The target was a regulatory helix-turn-helix protein of the LysR family from an unclassified Paenibacillus, possibly a single domain of it.

Target sequence: MEHRLLEYFLAVCEELHFTKAAEKLGISQPTLSQQIRLLENRVGSPLFQRIGKKVYVTEAGEILLKHSRNMFHELDQAQAAINEIQGMQRGRLRIGFCSG

Starting nanobody, numbered sequentially along the chain: EVQLVESGGGLVQPGGSLRLSCTASGMSGLILAMGWYRQAPGNQRELAATIHLFGDTEYADSVKGRFTISRDKNTVYLQMNSLKPEDTAVYYCHLLIYSSRRGQQAYWGQGTQVTVSS

The predicted pose of the binder on its target:
């Protein structure tokens, strides 16, 4: 499963609006819709439902969302830990120790 | 506060080359994607190139084989070769980040002008 499809999925889950999600992602709404359909075909279930003008996340979508957030969270933590080893300004520890 | 500092734009003759760069600072989280989007007068902003978390890339058909995107930590580069007048546009840096606190957030640069004319 391509991580890019999960980036798109997360954007739609957060915006609950395909046009707004597409704008955030910098792609066209038709392209986003096609990529979401591709993801739905790969997981074997609809992840969104449109009722009237509103977009809702399906039960399968809620399951995928929970696990996708956990995956991105773990990657974020791993990157932050690696950055601290390398002394990068982002992730530099700021503590109120007075040791010197 | 997230800042995107773009550079490398300018005026160039057809067939020439430019290298854009964009450095992101002041953010916390995982960079999911960095890319370049362009907007010519009277047109909608469109993708030129994007590089994603694990290095996979995406190019507009109109720039494939001529443009190369790459990323080094917080800096994204766009090498633009064999430039054509049709490439004339304002090029915007795009940053997509994820953090547990804010979720997925997108940021856009101020844009840098690329002009290809004789």
């Amino acid at each position: 499963m391509e991580h890019r499809l999960l980036e798109y999925f997360l954007a739609v889950c957060e915006e609950l609006h395909f046009t707004k999600a597409a704008e955030k992602l910098g792609i066209s709404q038709p392209t986003l819709s096609q990529q979401i359909r591709l993801l739905e075909n790969r997981v074997g279930s609809p992840l969104f439902q449109r009722i009237g003008k509103k977009v809702y996340v399906t039960e399968a979508g809620e399951i995928l969302l929970k696990h996708s957030r956990n995956m991105f969270h773990e990657l974020d933590q791993a990157q932050a830990a690696i950055n601290e080893i390398q002394g990068m300004q982002r992730g530099r520890l700021r503590i109120g120790f007075c040791s010197g | 506060e997230v800042q995107l500092v773009e550079s490398g734009g300018g005026l160039v003759q057809p067939g020439g080359s430019l290298r854009l760069s964009c450095t992101a600072s002041g953010m916390s989280g995982l960079i999911l994607a960095m890319g370049w989007y362009r907007q010519a007068p009277g047109n909608q902003r469109e993708l030129a190139a994007t590089i994603h978390l694990f290095g996979d890339t995406e190019y507009a058909d109109s720039v494939k084989g001529r443009f190369t995107i790459s990323r080094d930590k917080n800096t994204v580069y766009l090498q633009m070769n064999s430039l054509k007048p049709e490439d004339t546009a304002v090029y915007y840096c795009h940053l997509l980040i994820y953090s547990s606190r804010r979720g997925q957030q997108a940021y856009w640069g101020q844009g840098t002008q690329v002009t290809v004319s004789s």

All structures and binding outcomes described here were predicted by computer, and none was measured.

## Mutant 1: F54R

Phe54, in the binder's CDR2, rested against His3 and Leu75 of the target. Replacing it with arginine was predicted to be harmless but brought no gain, and the starting design was retained. Arg54 kept only the His3 contact, suggesting that the contact with Leu75 was dispensable.

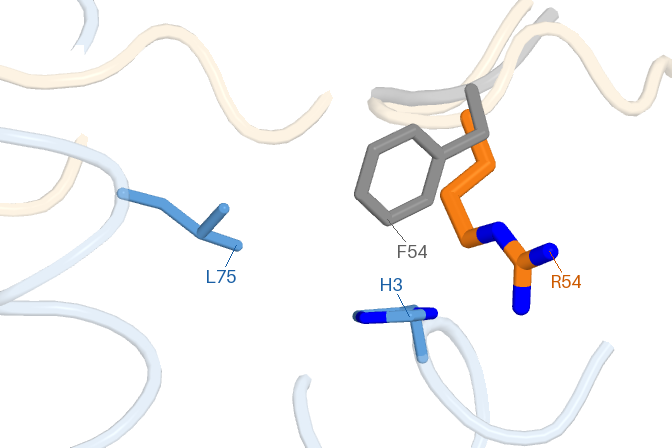
F54R beside target His3 and Leu75, with the old side chain in gray, the new one in orange and target residues in blue. The close-ups each come from a single predicted structure, whose polar contacts are dashed; some don't hold up in repeat predictions, and the text doesn't count them.

## Mutant 2: H52Y/S100T

His52 in CDR2 lay against target Arg4 and hydrogen-bonded to Glu7, while Ser100 in CDR3 hydrogen-bonded to target His73. The calculation disfavored the double mutant. Thr100 preserved its bond, whereas Tyr52 stayed on Arg4 but bonded to Tyr8 instead of Glu7. That exchange may have been costly, although the two mutations were not separated.

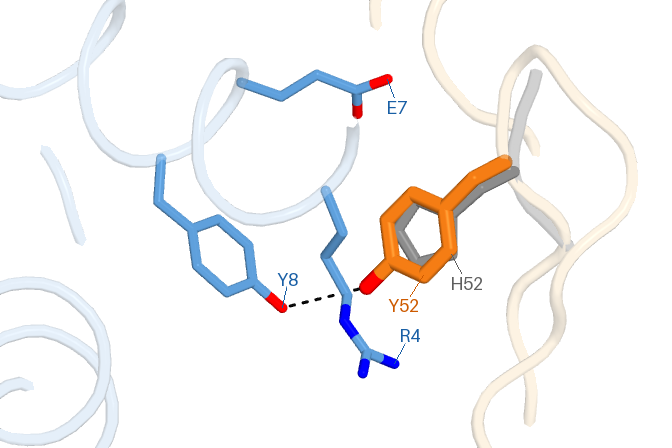
H52Y with target Arg4, Glu7 and Tyr8.

## Mutant 3: S99P

Ser99 in CDR3 only grazed target Asp76. With proline there, the modelled interface deteriorated. Pro99 sat more closely against Asp76, but the binder's Ser100 lost its hydrogen bond to target His73, perhaps because proline restricted the loop's backbone.

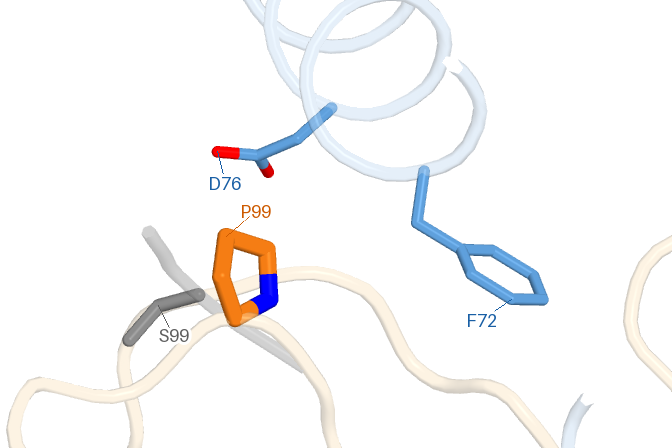
S99P near target Phe72 and Asp76.

## Mutant 4: G29R/F54W

Gly29 in CDR1 had minimal contact with target Asp76, and Phe54 touched target His3 and Leu75. Mutating both left predicted binding essentially unchanged, and the pair was not kept. Arg29 formed a salt bridge with Asp76, and Trp54 retained both of phenylalanine's partners. Small gains elsewhere came with the loss of a hydrogen bond from binder Gln104 to the backbone of target Ala11, so the effects may have cancelled.

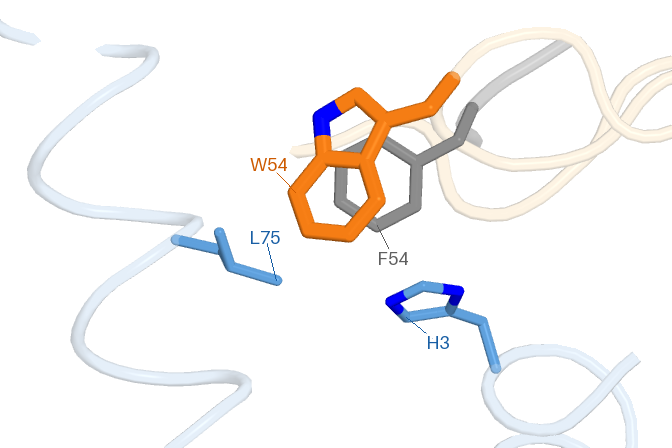
F54W with target His3 and Leu75.

## Mutant 5: L30I

Leu30 in CDR1 contacted target Leu75 and Asp76, and its backbone hydrogen-bonded to the latter. The calculation was indifferent to isoleucine, so leucine remained. Ile30 lost the hydrogen bond but touched both residues, which suggested that an aliphatic side chain of this size sufficed.

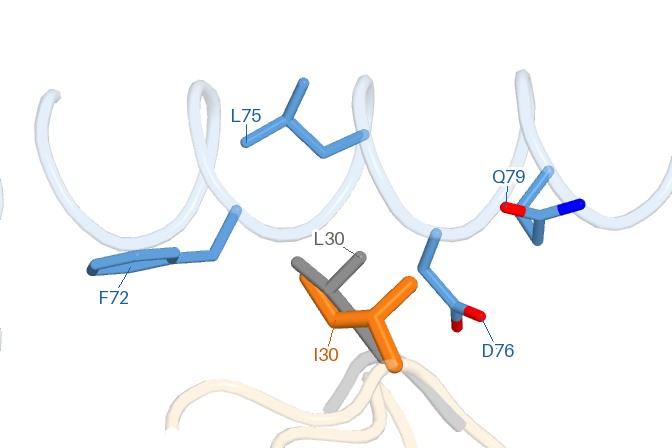
L30I among target Phe72, Leu75, Asp76 and Gln79.

## Mutant 6: H94Y/Y98F

In CDR3, His94 hydrogen-bonded to the backbone of target Lys24 and leaned on Leu25, while Tyr98 lay against target Leu10 and Phe72. The modelled interface improved, and this mutant became the best design so far. Tyr94 reproduced the histidine's contacts, Phe98 additionally reached target Arg69 and His73, and binder Leu96 gained contact with target Glu7. Removing the hydroxyl may have let ring 98 settle into a largely nonpolar patch, but neither mutation could be credited alone.

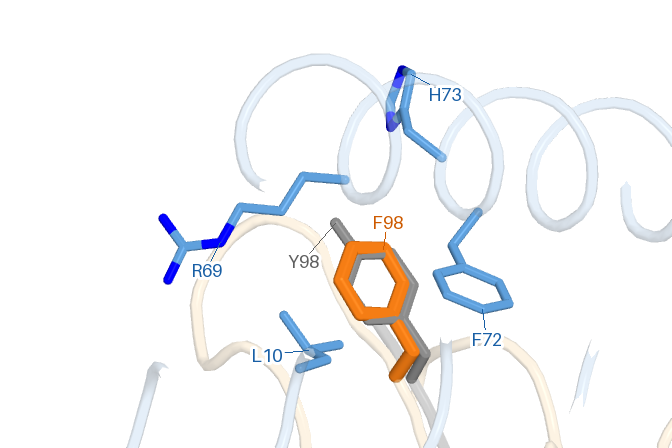
Y98F with target Leu10, Arg69, Phe72 and His73.

## Mutant 7: S100F

The binder's Ser100 still hydrogen-bonded to target His73. Phenylalanine in its place was predicted to be harmful. The ring lay against target Arg69 and His73, and its backbone bonded to Arg69, but the serine's bond disappeared, as did the contact between binder Leu96 and target Glu7. In this setting, the added packing apparently did not repay those losses.

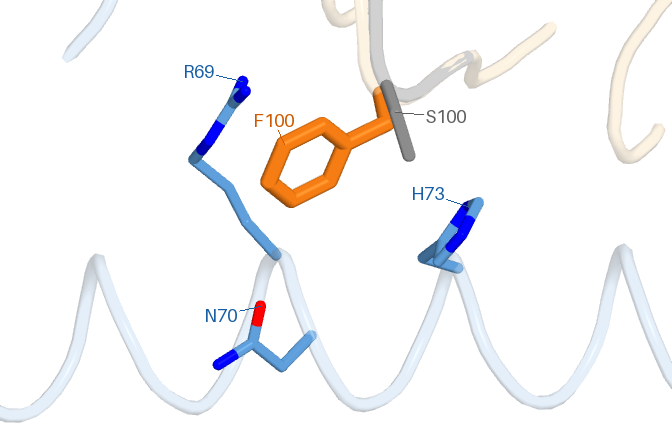
S100F beside target Arg69, Asn70 and His73.

## Mutant 8: G103L

Gly103 in CDR3 scarcely reached target Glu14. The leucine mutant was expected to be a weaker binder. Leu103 met Glu14, but binder Ser100 lost its bond to target His73, and binder Gln104 no longer packed against target Ala11. The loop may have needed glycine's flexibility, and a carboxylate is a poor partner for leucine.

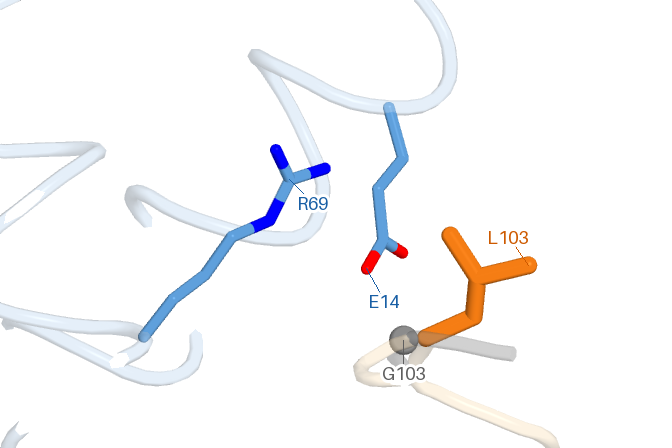
G103L near target Glu14 and Arg69.

## Mutant 9: L30F

In the best design so far, Leu30 touched target Phe72 as well as Leu75 and Asp76. Enlarging it to phenylalanine was disfavored by the calculation, despite some new contacts elsewhere. Phe30 kept Leu75 and Asp76 but lost Phe72. Since isoleucine had been tolerated, the rigid ring probably fitted this helical surface less well than a smaller aliphatic group.

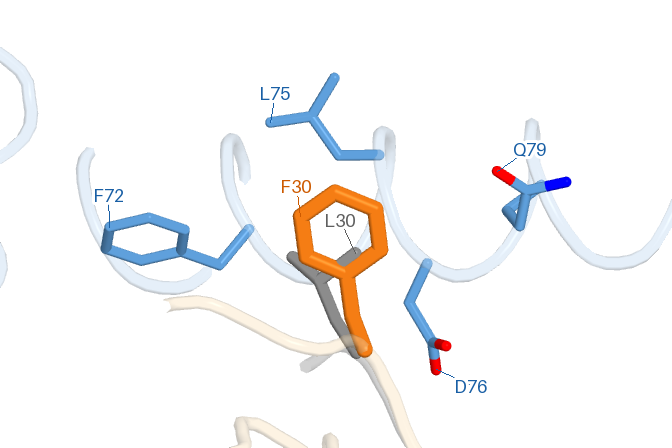
L30F among target Phe72, Leu75, Asp76 and Gln79.

## Mutant 10: D56W

Asp56 in CDR2 formed a salt bridge with target Arg4. Tryptophan was predicted to be severely harmful, and the binder could no longer be placed reliably on the target. Losing the charge pair and introducing a bulky ring were both plausible causes.

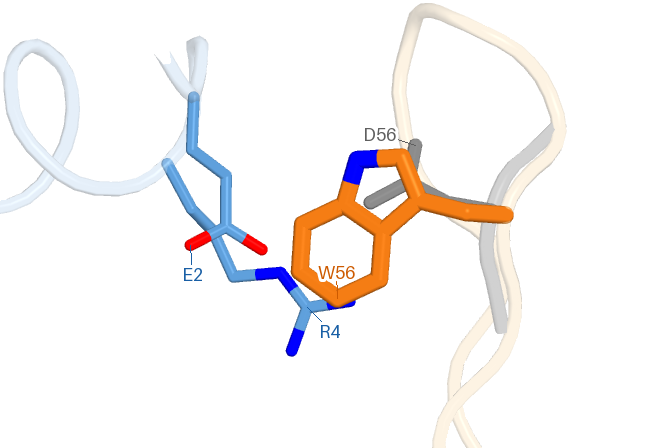
D56W, overlaid on the earlier design's pose, with target Glu2 and Arg4.

## Mutant 11: F54T/F98Y

Phe54 now touched only target His3, while Phe98 contacted target Leu10, Arg69, Phe72 and His73. With both mutated, the modelled interface deteriorated sharply, leaving no trustworthy arrangement to inspect. Tyr98 had been accommodated in the starting design, which cast suspicion on Thr54 without isolating it.

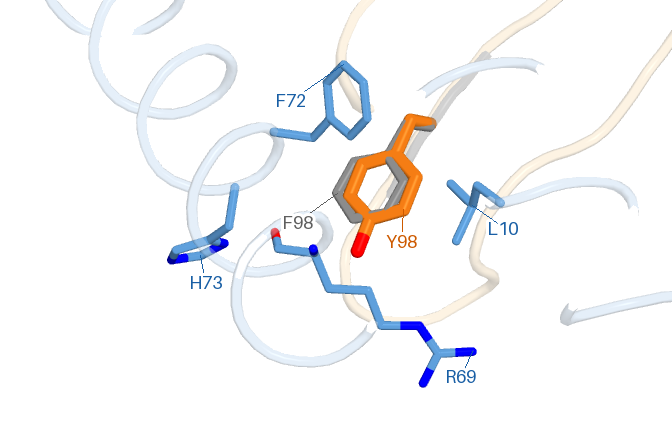
F98Y, superimposed on the earlier design's pose, with target Leu10, Arg69, Phe72 and His73.

## Mutant 12: F54I

Here Phe54, the binder's contact with target His3, was mutated alone. The mutant was expected to be a far weaker binder, and its binding geometry was uncertain. Isoleucine and threonine both branch at the beta carbon, unlike the arginine and tryptophan tolerated in the starting background. Shape or reach therefore seemed to matter more than hydrophobicity.

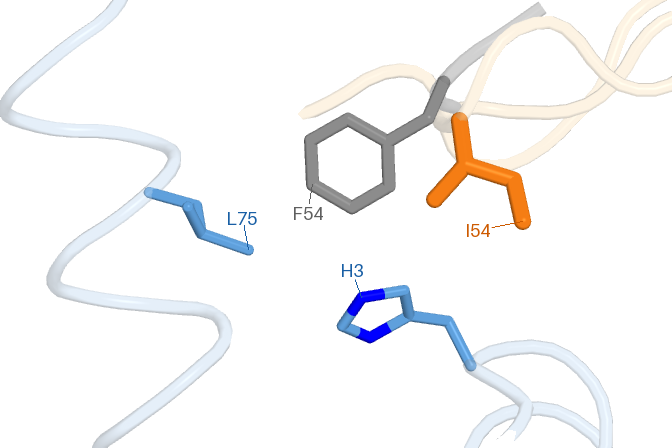
F54I, placed on the earlier design's pose, with target His3 and Leu75.

## Mutant 13: Y94R

The binder's Tyr94 hydrogen-bonded to the backbone of target Lys24 and rested on Leu25. The calculation disfavored arginine at this position. Arg94 bonded to the backbones of target Glu23 and Lys24 but gave up Leu25. Both histidine and tyrosine had covered that leucine, so a ring may have been worth more than an extra hydrogen bond.

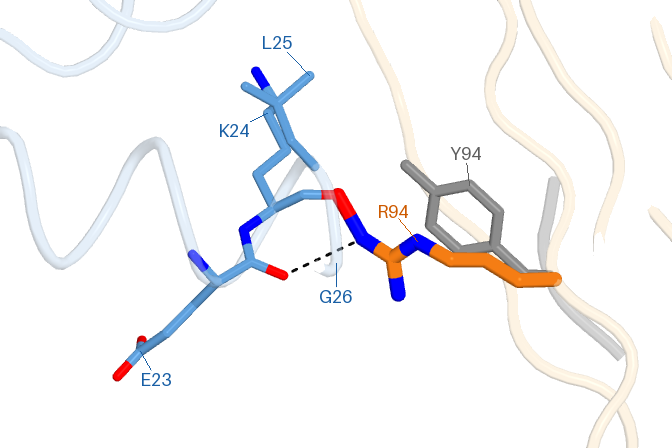
Y94R with target Glu23, Lys24, Leu25 and Gly26.

## Mutant 14: Q104I

Gln104 in CDR3 hydrogen-bonded to the backbone of target Glu7 and touched Leu10 and Ala11, while its own backbone bonded to target Glu14 and Lys24. Isoleucine was predicted to be helpful and was carried into the best design so far. Ile104 kept the bonds to Glu14 and Lys24 and packed against Glu7, Leu10, Glu14 and Lys24.

Elsewhere, binder His52 and Leu96 lost their interactions with target Glu7, and framework Tyr37 lost its bond to the backbone of target Leu25. Nonpolar contact with Leu10 and the aliphatic portions of the charged side chains probably outweighed these losses.

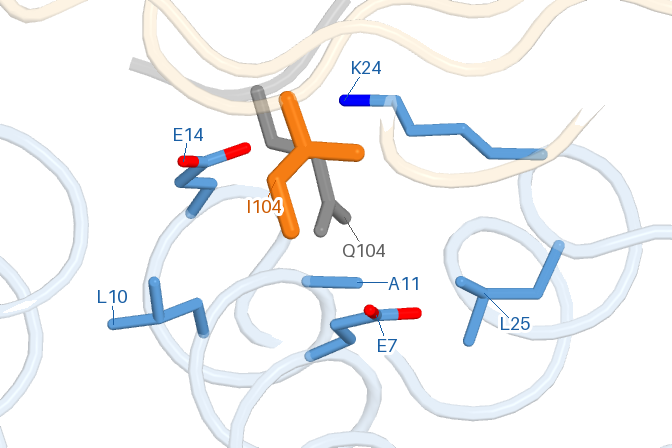
Q104I surrounded by target Glu7, Leu10, Ala11, Glu14, Lys24 and Leu25.

## Mutant 15: L96N

Leu96 in CDR3 sat against target Leu25. On mutation to asparagine, the modelled interface deteriorated greatly. Asn96 merely brushed target Glu7, Lys24 and Leu25, so the polar amide probably left an important hydrophobic contact unfilled.

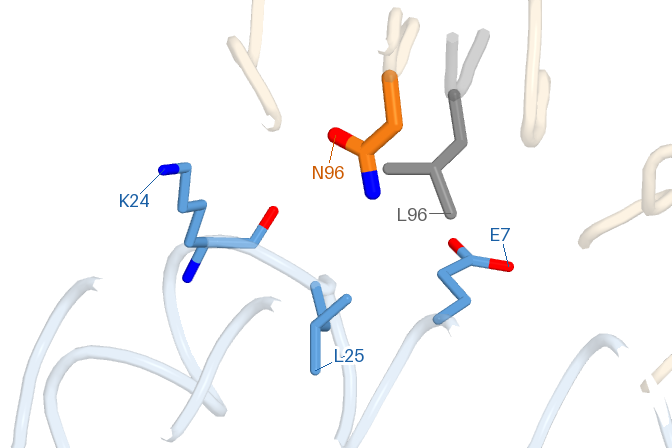
L96N with target Glu7, Lys24 and Leu25.

## Mutant 16: S100F

This mutation was repeated with Ile104 present, where Ser100 bonded to target His73 and, through its backbone, to Arg69. The mutant was expected to be a stronger binder and was retained. Phe100 kept the backbone bond and lay against Arg69 and His73, just as in mutant 7, so its own contacts did not explain the reversal. Possibly Ile104 had adjusted the loop, and the contact between binder Leu96 and target Glu7 was no longer there to lose.

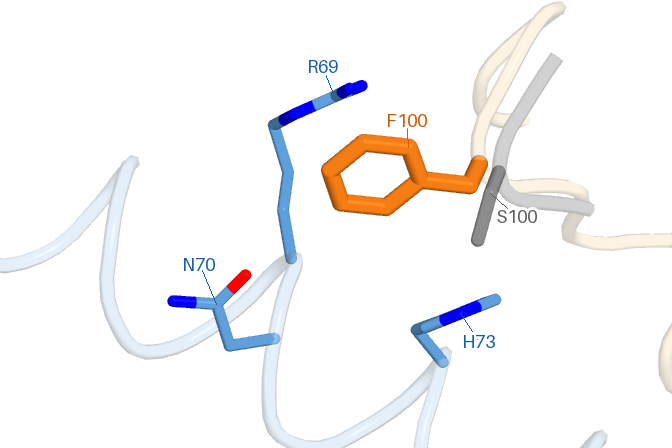
S100F with target Arg69, Asn70 and His73.

## The resulting design

The best design overall carried H94Y/Y98F/S100F/Q104I, all in CDR3. Its interface was modelled with confidence, and it was expected to be a far stronger binder than the starting nanobody.

Final sequence: EVQLVESGGGLVQPGGSLRLSCTASGMSGLILAMGWYRQAPGNQRELAATIHLFGDTEYADSVKGRFTISRDKNTVYLQMNSLKPEDTAVYYCYLLIFSFRRGIQAYWGQGTQVTVSS

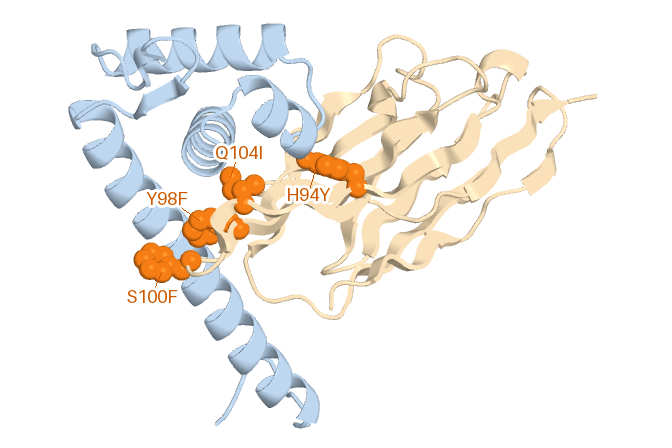
The final complex, with the target in pale blue, the binder in pale orange and side chains differing from the start as orange spheres.

The predictions favored a largely nonpolar CDR3 anchored by hydrogen bonds involving backbone atoms. Its preferred residues were leucine at 96 against target Leu25, isoleucine at 104 against Glu7 and Leu10, and phenylalanine at 98 across Leu10, Arg69, Phe72 and His73. The last was favored together with Tyr94, whose ring could bond to the target backbone around Lys24. Phenylalanine at 100, against target Arg69 and His73, was favored only once Ile104 was present.

Outside CDR3, the calculation favored keeping Asp56, which joined binder Glu58 in pairing with target Arg4. It accepted a long or aromatic residue at 54 against target His3, and leucine or isoleucine at 30 against target Leu75 and Asp76. The changes predicted to be most harmful were beta branching at 54, tryptophan at 56 and a small polar residue at 96. Phenylalanine at 30, arginine at 94, proline at 99 and leucine at 103 were also disfavored, even though each mutant made new contacts.